An arginine projects from a loop of the target, the YTH domain of Drosophila melanogaster YTH domain-containing protein 1, offering a positive charge and a flat surface for packing. The starting design, a 66-residue minibinder, meets it and the surrounding loops mainly through its second helix.

Target sequence: TRFFLIKSNNSDNVQLSKNKSVWATLPQNDANLNQAFKEARNVLLIFSVNESGKFAGFARMAAPSRRDIPQVAWVLPPSISPKALGGVIELDWICRKELSFNATLHLHNTWNEGKPVKIGRDGQEIEPKIGGELCRLF

Starting binder: LSAETRDLIRRLIGVLKEMIKLMQKAEEGGEDFDEDDFINNMYMLEDQAMALIKEIFEELVKEALQ

Co-folded model of the target and the binder:
């Protein structure tokens, strides 16, 4: 199983994802996730809304991203047009509960220079032992 | 430059201005400064800037091939 940190600008997009069971990210992350989906039995996406102090749940990537269905009306920053997004990533939401960063301070991502798991860019892979530990804390 | 390219540049300038504001807050510091939020916010702005730079380059190539 492989684990990736997913960062959102706002809680609205995470709620849309939980309601519609889809996600979208920038093309480089989209490509990396699709490659991980080919290589691993399970790819888990662990969500956090920036500045929330929490993880927002986690979901399993259900299929490679696809471009043959329309994007959800995401709340995007002014700098990002909908055309700049990768494909639609179908998800199976596993856990919809939040987890405070304060409960995760003992977990450090060796694949991000040993930084706490709460620190990372969108699409940051989490070392699998640490990713598994993080998912068990929800 | 095309109108499309100029719009992308304008958007990039906007992202860069936000990064400057964030760095100025970090330089000032203070009791309320959250270093972890700063790092995560900078990551997000960097990703936005890089996406825009890539789009600008692609538009410049398209324009050069016309």
């Amino acid at each position: 199983t492989r684990f990736f940190l997913i960062k959102s600008n706002n809680s609205d997009n995470v709620q849309l994802s939980k309601n519609k069971s889809v996600w979208a990210t920038l093309p480089q992350n989209d490509a990396n996730l699709n490659q991980a989906f080919k290589e691993a039995r399970n790819v888990l996406l662990i969500f956090s809304v920036n500045e929330s102090g929490k993880f927002a749940g986690f979901a399993r990537m259900a299929a490679p991203s696809r471009r043959d269905i329309p994007q959800v009306a995401w709340v995007l920053p002014p700098s990002i047009s909908p055309k700049a997004l990768g494909g639609v990533i179908e998800l199976d939401w596993i856990c919809r509960k939040e987890l405070s960063f304060n409960a995760t301070l003992h977990l450090h991502n060796t694949w991000n220079e040993g930084k706490p798991v709460k620190i990372g860019r969108d699409g940051q892979e989490i070392e699998p032992k640490i990713g598994g530990e993080l998912c068990r804390l929800f | 430059l095309s109108a499309e390219t100029r719009d992308l540049i304008r958007r990039l300038i906007g992202v860069l201005k936000e990064m400057i504001k964030l760095m100025q807050k970090a330089e000032e510091g203070g009791e309320d400064f959250d270093e972890d939020d700063f790092i995560n916010n900078m990551y997000m702005l960097e990703d936005q800037a890089m996406a825009l730079i890539k789009e600008i380059f692609e538009e410049l190539v398209k324009e050069a091939l016309q």

All structures and effects described here come from computation, not from experiment. Each mutant is made from the running best, initially the starting design, and compared with it. Substitutions carry forward only where stated, and residues belong to the binder unless assigned to the target.

## Asp32 to Lys

Asp32 lies in a loop, without lasting target contact. Changing it to Lys leaves the modelled interaction essentially unchanged. The lysine also finds no partner, which probably explains the tolerance.

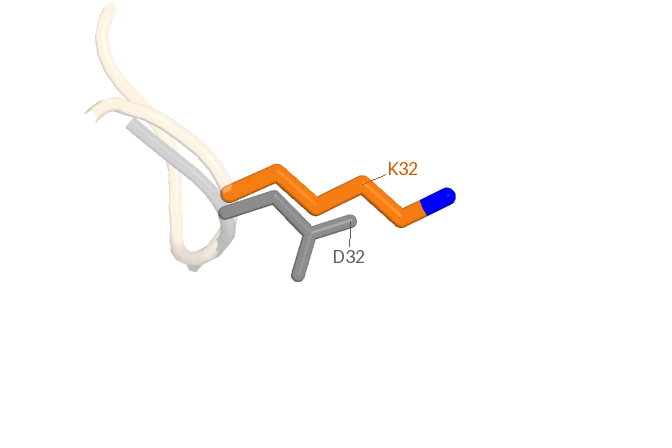
Asp32 to Lys, with the old side chain gray and the new orange; target residues, blue in other close-ups, are too distant to draw. Dashes in these pictures mark polar contacts in a single prediction; the text goes by what most predictions agree on, which may be fewer bonds.

## Asp36 to Ile, Asp37 to Arg

In helix 2, Asp36 forms a salt bridge with target Lys118 and rests against target Ile119, while Asp37 touches target Glu51. The mutant scores below the running best. Both replacements keep their packing partners, but Ile36 cannot form the salt bridge, one plausible cost.

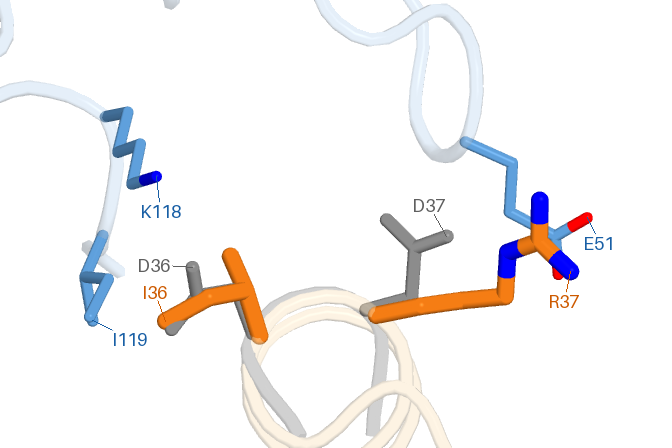
Asp36 to Ile and Asp37 to Arg, with target Glu51, Lys118 and Ile119.

## Asp37 to Asn, Glu46 to Tyr

Asp37 adjoins target Glu51, and Glu46, farther along the helix, pairs with target Arg121. The modelled interaction gets much weaker. Tyr46 lies against the arginine without balancing its charge, Asn37 only grazes its partner, and Tyr43 loses its hydrogen bond to target Lys115. Any of these may contribute.

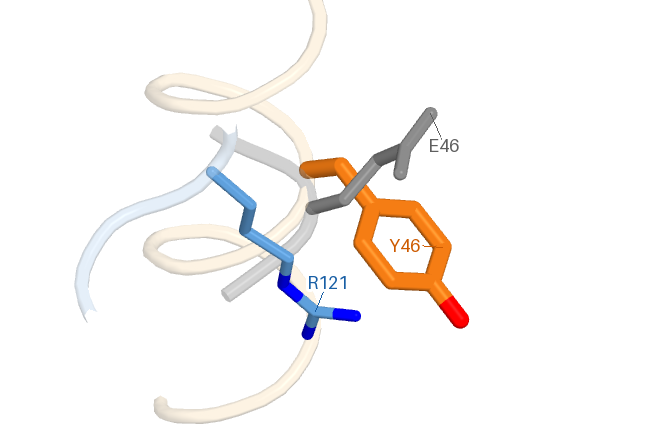
Glu46 to Tyr, with target Arg121.

## Asn41 to Arg, Tyr43 to Asn

Asn41 hydrogen-bonds to target Asn50 and Glu51. Tyr43 bonds to target Lys115 and covers target Gly120 and Arg121. This pair is computed to be strongly unfavorable. The binder cannot be placed reliably, so new contacts offer no explanation.

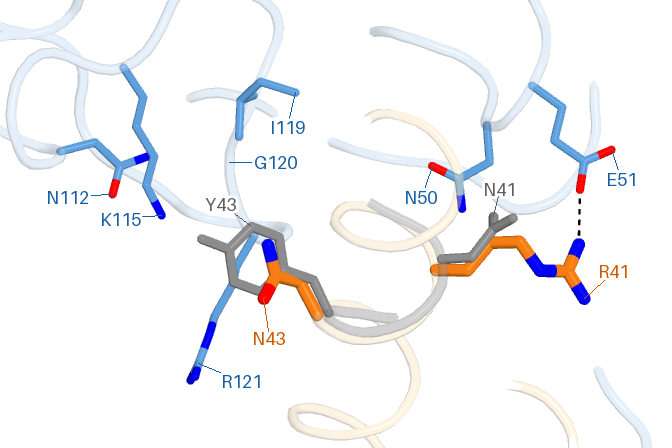
Asn41 to Arg and Tyr43 to Asn, with target Asn50, Glu51, Lys115 and Arg121.

## Asn40 to Tyr, Ala51 to Phe

Asn40 hydrogen-bonds to the target backbone at Lys118 and Gly120, while Ala51, later in helix 2, brushes target Leu26 and Ile80. The mutant scores far below the running best. Its position is uncertain; one or both rings may be too bulky.

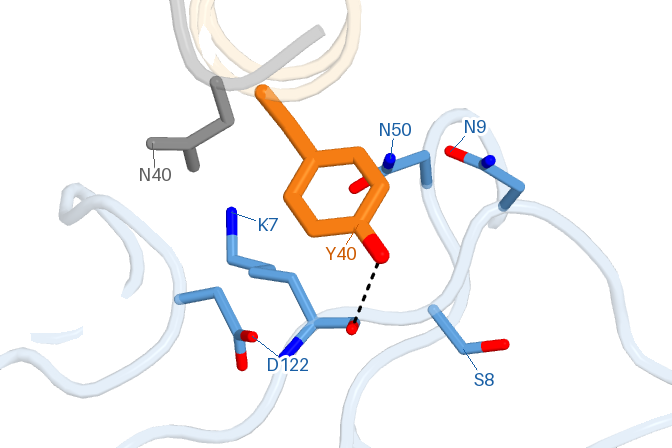
Asn40 to Tyr, with the old binder overlaid on the new pose, near target Lys7, Asn9 and Asp122.

## Asp37 to Lys, Asp47 to His

Asp37 touches target Glu51, and Asp47 forms a salt bridge with target Arg121. Replacing both greatly weakens the modelled interaction. No dependable arrangement emerges, though removing acids beside a basic target loop could be costly.

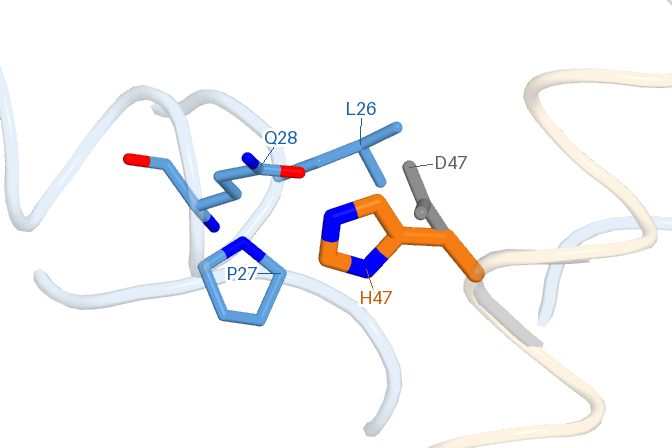
Asp47 to His, with the old binder overlaid on the new pose, near target Leu26, Pro27 and Gln28.

## Asn41 to Arg, Met44 to Asp

Asn41 bonds to target Asn50 and Glu51; a turn away, Met44 nestles against target Lys7, Asn9 and Asn50. The combination is computed to be unfavorable. Arg41 gains a salt bridge to target Glu51, and Asp44 hydrogen-bonds to both target asparagines. These gains may not repay the cost of stripping water from charged groups.

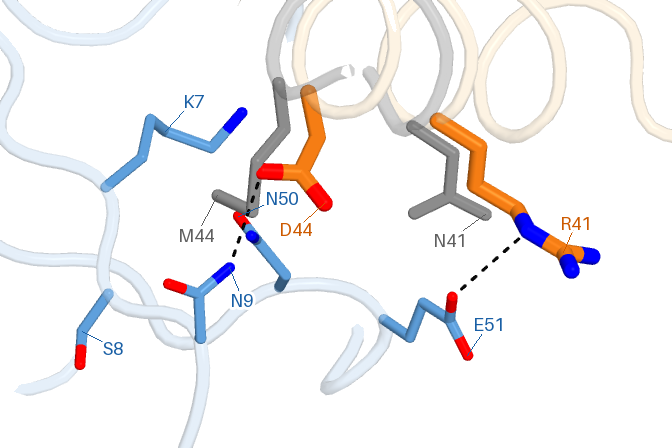
Asn41 to Arg and Met44 to Asp, with target Lys7, Asn9, Asn50 and Glu51.

## Met50 to Glu, Ala51 to Leu

Met50, in helix 2, has no stable partner, and Ala51 scarcely reaches target Leu26 and Ile80. The mutant scores above the running best and replaces it. Glu50 joins the acids paired with target Arg121, while Leu51 settles against target Leu26 and Pro27. Charge pairing and fuller hydrophobic contact are both plausible causes, and their shares cannot be separated.

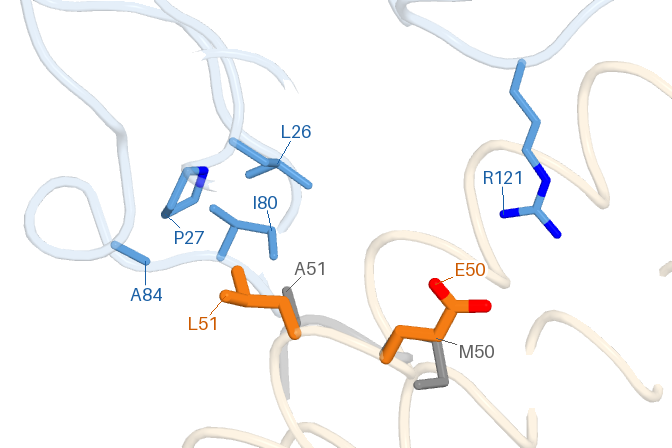
Met50 to Glu and Ala51 to Leu, with target Leu26, Pro27 and Arg121.

## Ile39 to Met

Ile39, in helix 2, makes glancing contact with target Ile119. The substitution is computed to be neutral. Met39 reaches target Lys115, but Asn41 loses its bond to target Asn50, so gains and losses may cancel.

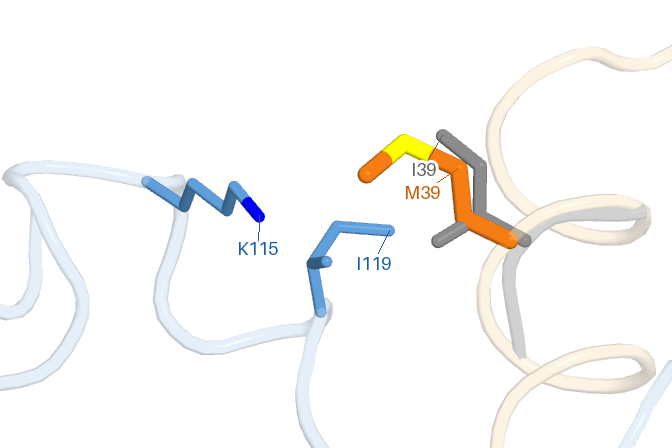
Ile39 to Met, with target Lys115 and Ile119.

## Asn40 to Gln

Asn40 now touches target Lys7 and Ile119 and bonds to the backbone of target Lys118 and Gly120. The modelled interaction gets slightly stronger, and Gln40 is kept. It retains the packing and the bond to target Gly120 but not that to target Lys118, while Asn41 also loses contacts. The longer amide may fit more comfortably, but the contacts do not explain the gain.

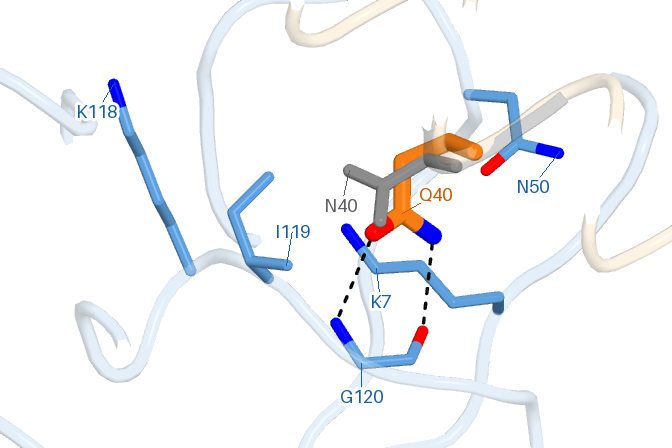
Asn40 to Gln, with target Lys7, Lys118, Ile119 and Gly120.

## Asp37 to Arg, Asp47 to Glu

Asp37 sits near the like charge of target Glu51, and Asp47 pairs with target Arg121. The mutant scores far below the running best. With no trustworthy placement of the binder, neither the charge reversal nor the longer acid can be singled out.

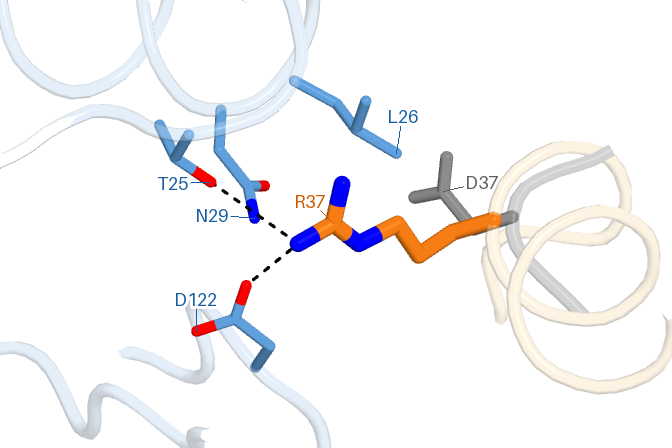
Asp37 to Arg, with the old binder overlaid on the new pose, near target Thr25, Leu26, Asn29 and Asp122.

## Arg6 to Lys, Met44 to Ser

Arg6, in helix 1, has no persistent target contact, and Met44 leans on target Asn9. Scoring slightly above its parent, this mutant becomes the running best. Lys6 stays unengaged, whereas Ser44 hydrogen-bonds to target Asn9. A small hydroxyl suits this polar patch and is the likelier cause, though it is not tested alone.

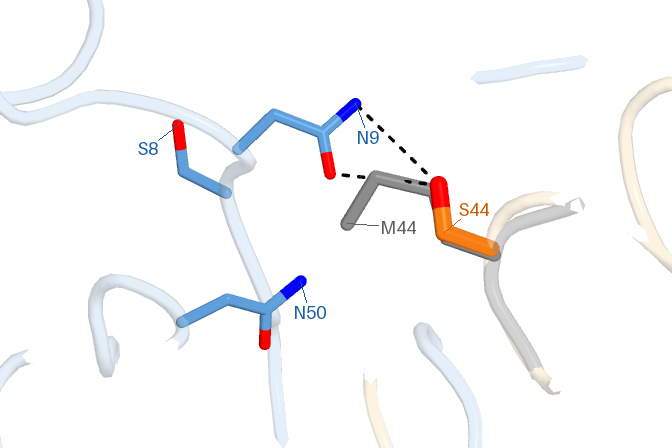
Met44 to Ser, with target Ser8, Asn9 and Asn50.

## Gln40 to Asn, Ser44 to Asp

Gln40 contacts target Lys7, Ile119 and Gly120, and Ser44 bonds to target Asn9. The modelled interaction gets weaker. Asn40 trades packing for hydrogen bonds to target Lys7 and Lys118, and Asp44 keeps the serine's partner. Lost packing or the added charge may outweigh the extra bonds.

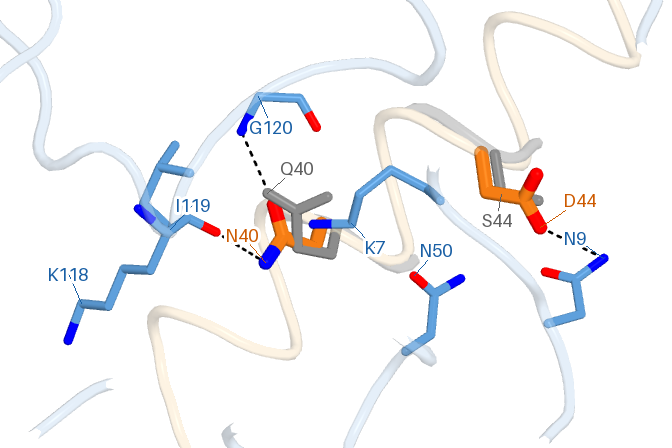
Gln40 to Asn and Ser44 to Asp, with target Lys7, Asn9, Lys118 and Gly120.

## Asp36 to Trp, Leu52 to His

Asp36 pairs with target Lys118, while Leu52, in helix 2, skims target Ser79. Together the substitutions are computed to be highly unfavorable. Trp36 spreads over target Pro116, Lys118 and Ile119, and His52 bonds to the backbone of target Ser79. The salt bridges from positions 36 and 50 vanish, probably costing more than the new contacts supply.

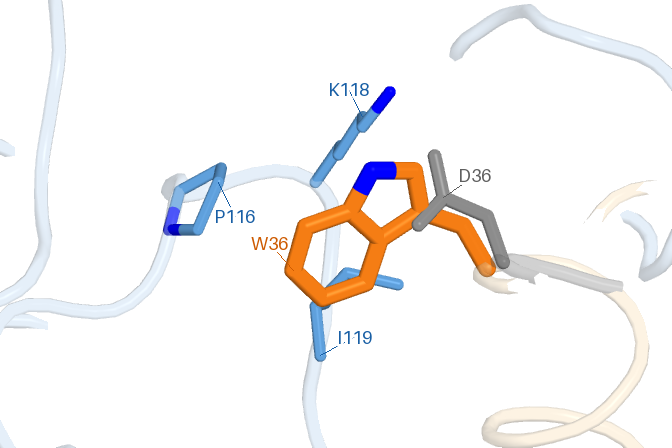
Asp36 to Trp, with target Pro116, Lys118 and Ile119.

## Lys6 to Arg, Gln24 to Glu

Neither of these helix 1 residues steadily engages the target. The mutant scores about level with the running best. The replacements are equally unengaged, suggesting that these positions matter little to recognition.

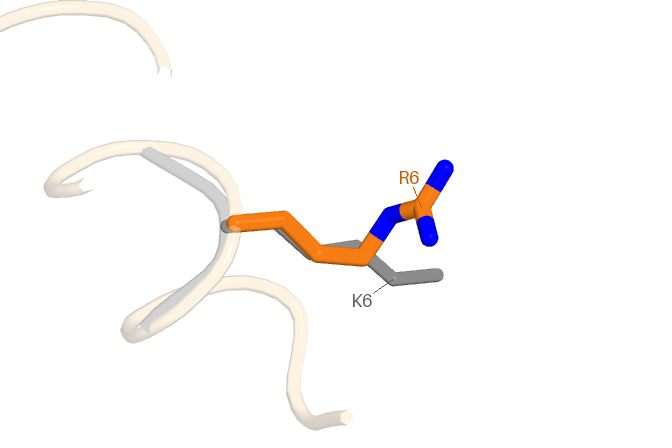
Lys6 to Arg, with no target residue near enough to draw.

## Asp37 to Asn, Gln40 to Asn

Asp37 abuts target Glu51, and Gln40 touches target Lys7, Ile119 and Gly120. The modelled interaction weakens sharply. Asn37 removes the like-charge pairing, but Asn40 holds only the backbone of target Lys118, and Glu50 parts from target Arg121. That distant loss suggests a shift of the helix.

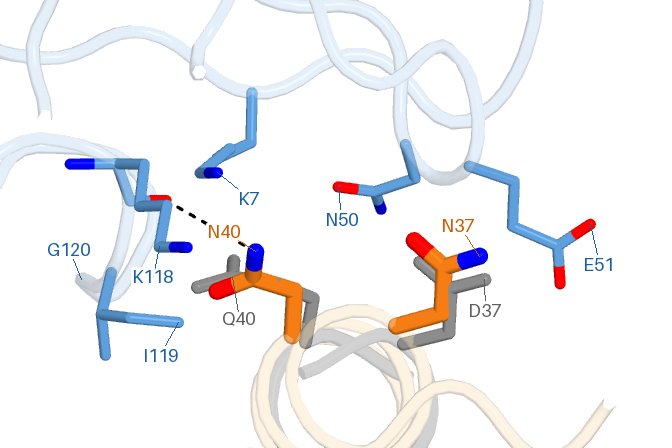
Asp37 to Asn and Gln40 to Asn, with target Lys7, Glu51, Lys118 and Gly120.

## Asp37 to Tyr, Asn41 to Tyr

Both original residues meet target Glu51, Asn41 through a hydrogen bond. The mutant scores far below the running best. Tyr37 now bonds to that glutamate, but Tyr41 finds no partner and Glu50 loses its salt bridge. The rings may disturb how the helix sits.

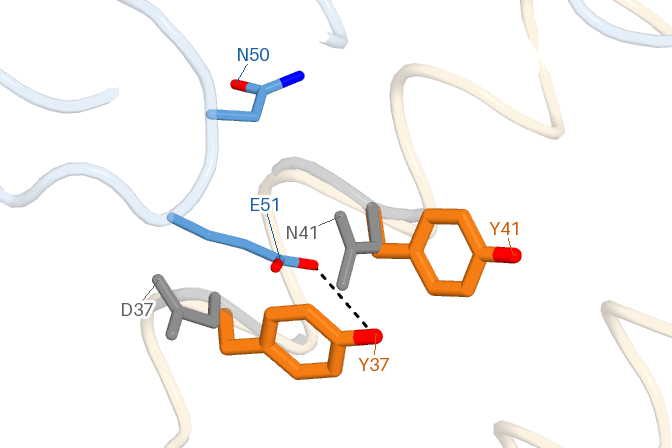
Asp37 to Tyr and Asn41 to Tyr, with target Asn50 and Glu51.

## Asp37 to Arg, Leu51 to Trp

Asp37 neighbors target Glu51, and Leu51 rests on target Leu26 and Pro27. The change is computed to be very unfavorable. Arg37 forms a salt bridge with the glutamate, but Trp51 moves to target Ile80 and Ala84, and Glu50 releases target Arg121. A local charge match apparently cannot offset the wider rearrangement.

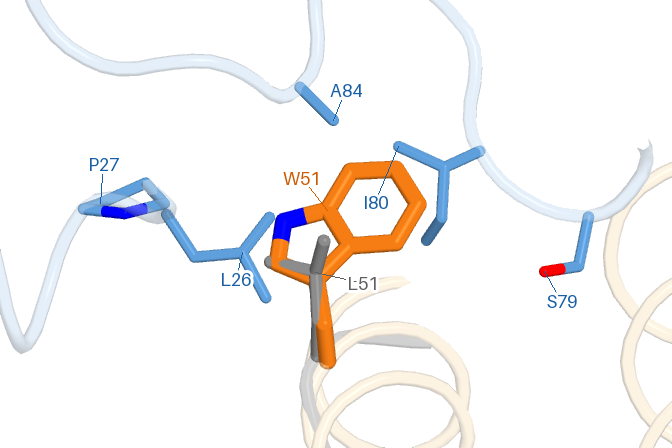
Leu51 to Trp, with target Leu26, Pro27, Ile80 and Ala84.

## Ser44 to Lys

Ser44 hydrogen-bonds to target Asn9. With Lys in its place, the modelled interaction gets much weaker. The lysine merely brushes target Asn9 and Asn50, and Gln40 loses touch with target Lys7. A long cation probably fits poorly here, close to a target lysine.

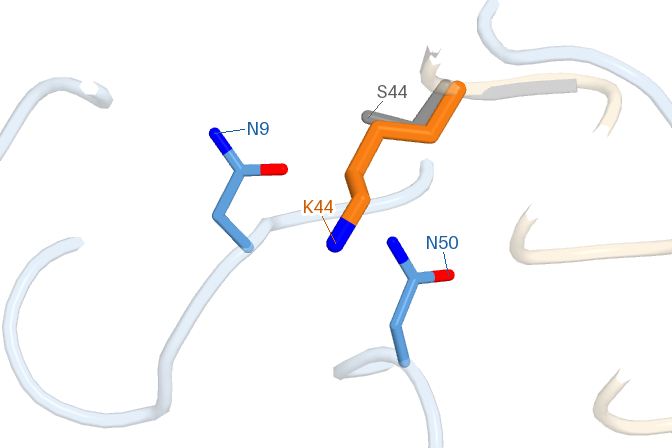
Ser44 to Lys, with target Asn9 and Asn50.

## What the predictions favor

The overall best design scores far above the start and has a confidently predicted interface. It carries Arg6 to Lys, Asn40 to Gln, Met44 to Ser, Met50 to Glu and Ala51 to Leu.

Final binder: LSAETKDLIRRLIGVLKEMIKLMQKAEEGGEDFDEDDFIQNMYSLEDQAELLIKEIFEELVKEALQ

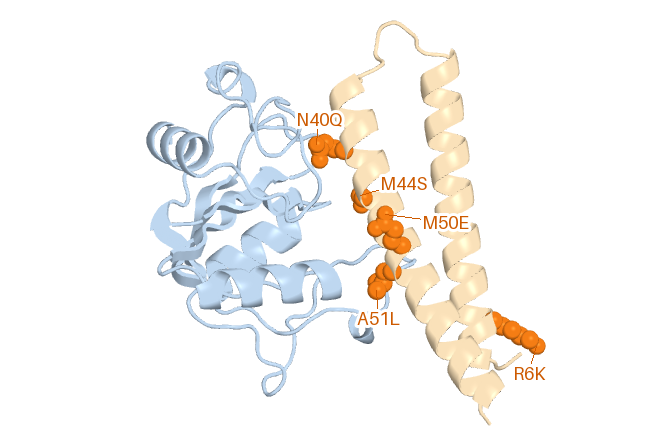
The final complex, with the target pale blue, the binder pale orange and side chains that differ from the start as orange spheres.

The predictions favor a helix that presents acids to the target's basic loop: Glu46, Asp47 and Glu50 around target Arg121, and Asp36 at target Lys118. Between them, Tyr43 supplies a ring for packing and a hydrogen bond to target Lys115. Neutral polar groups suit the center, with Gln40 at the backbone of target Gly120, Asn41 at target Glu51 and a small Ser44 at target Asn9. Farther along, the medium-sized hydrophobic Leu51 fits target Leu26 and Pro27, Gln48 and Arg11 engage the loop around target Ser79, and Lys54 bonds to target Gln28.

They disfavor charge at position 44, loss of the salt-bridging acids, and aromatic rings at 36, 40, 41 or 51, although most of this evidence comes from paired substitutions. Every mutant that replaces Asp37 scores lower, despite its like-charged target neighbor, but none changes it alone. Keeping it is the cautious choice, as is avoiding any new contact that displaces established ones.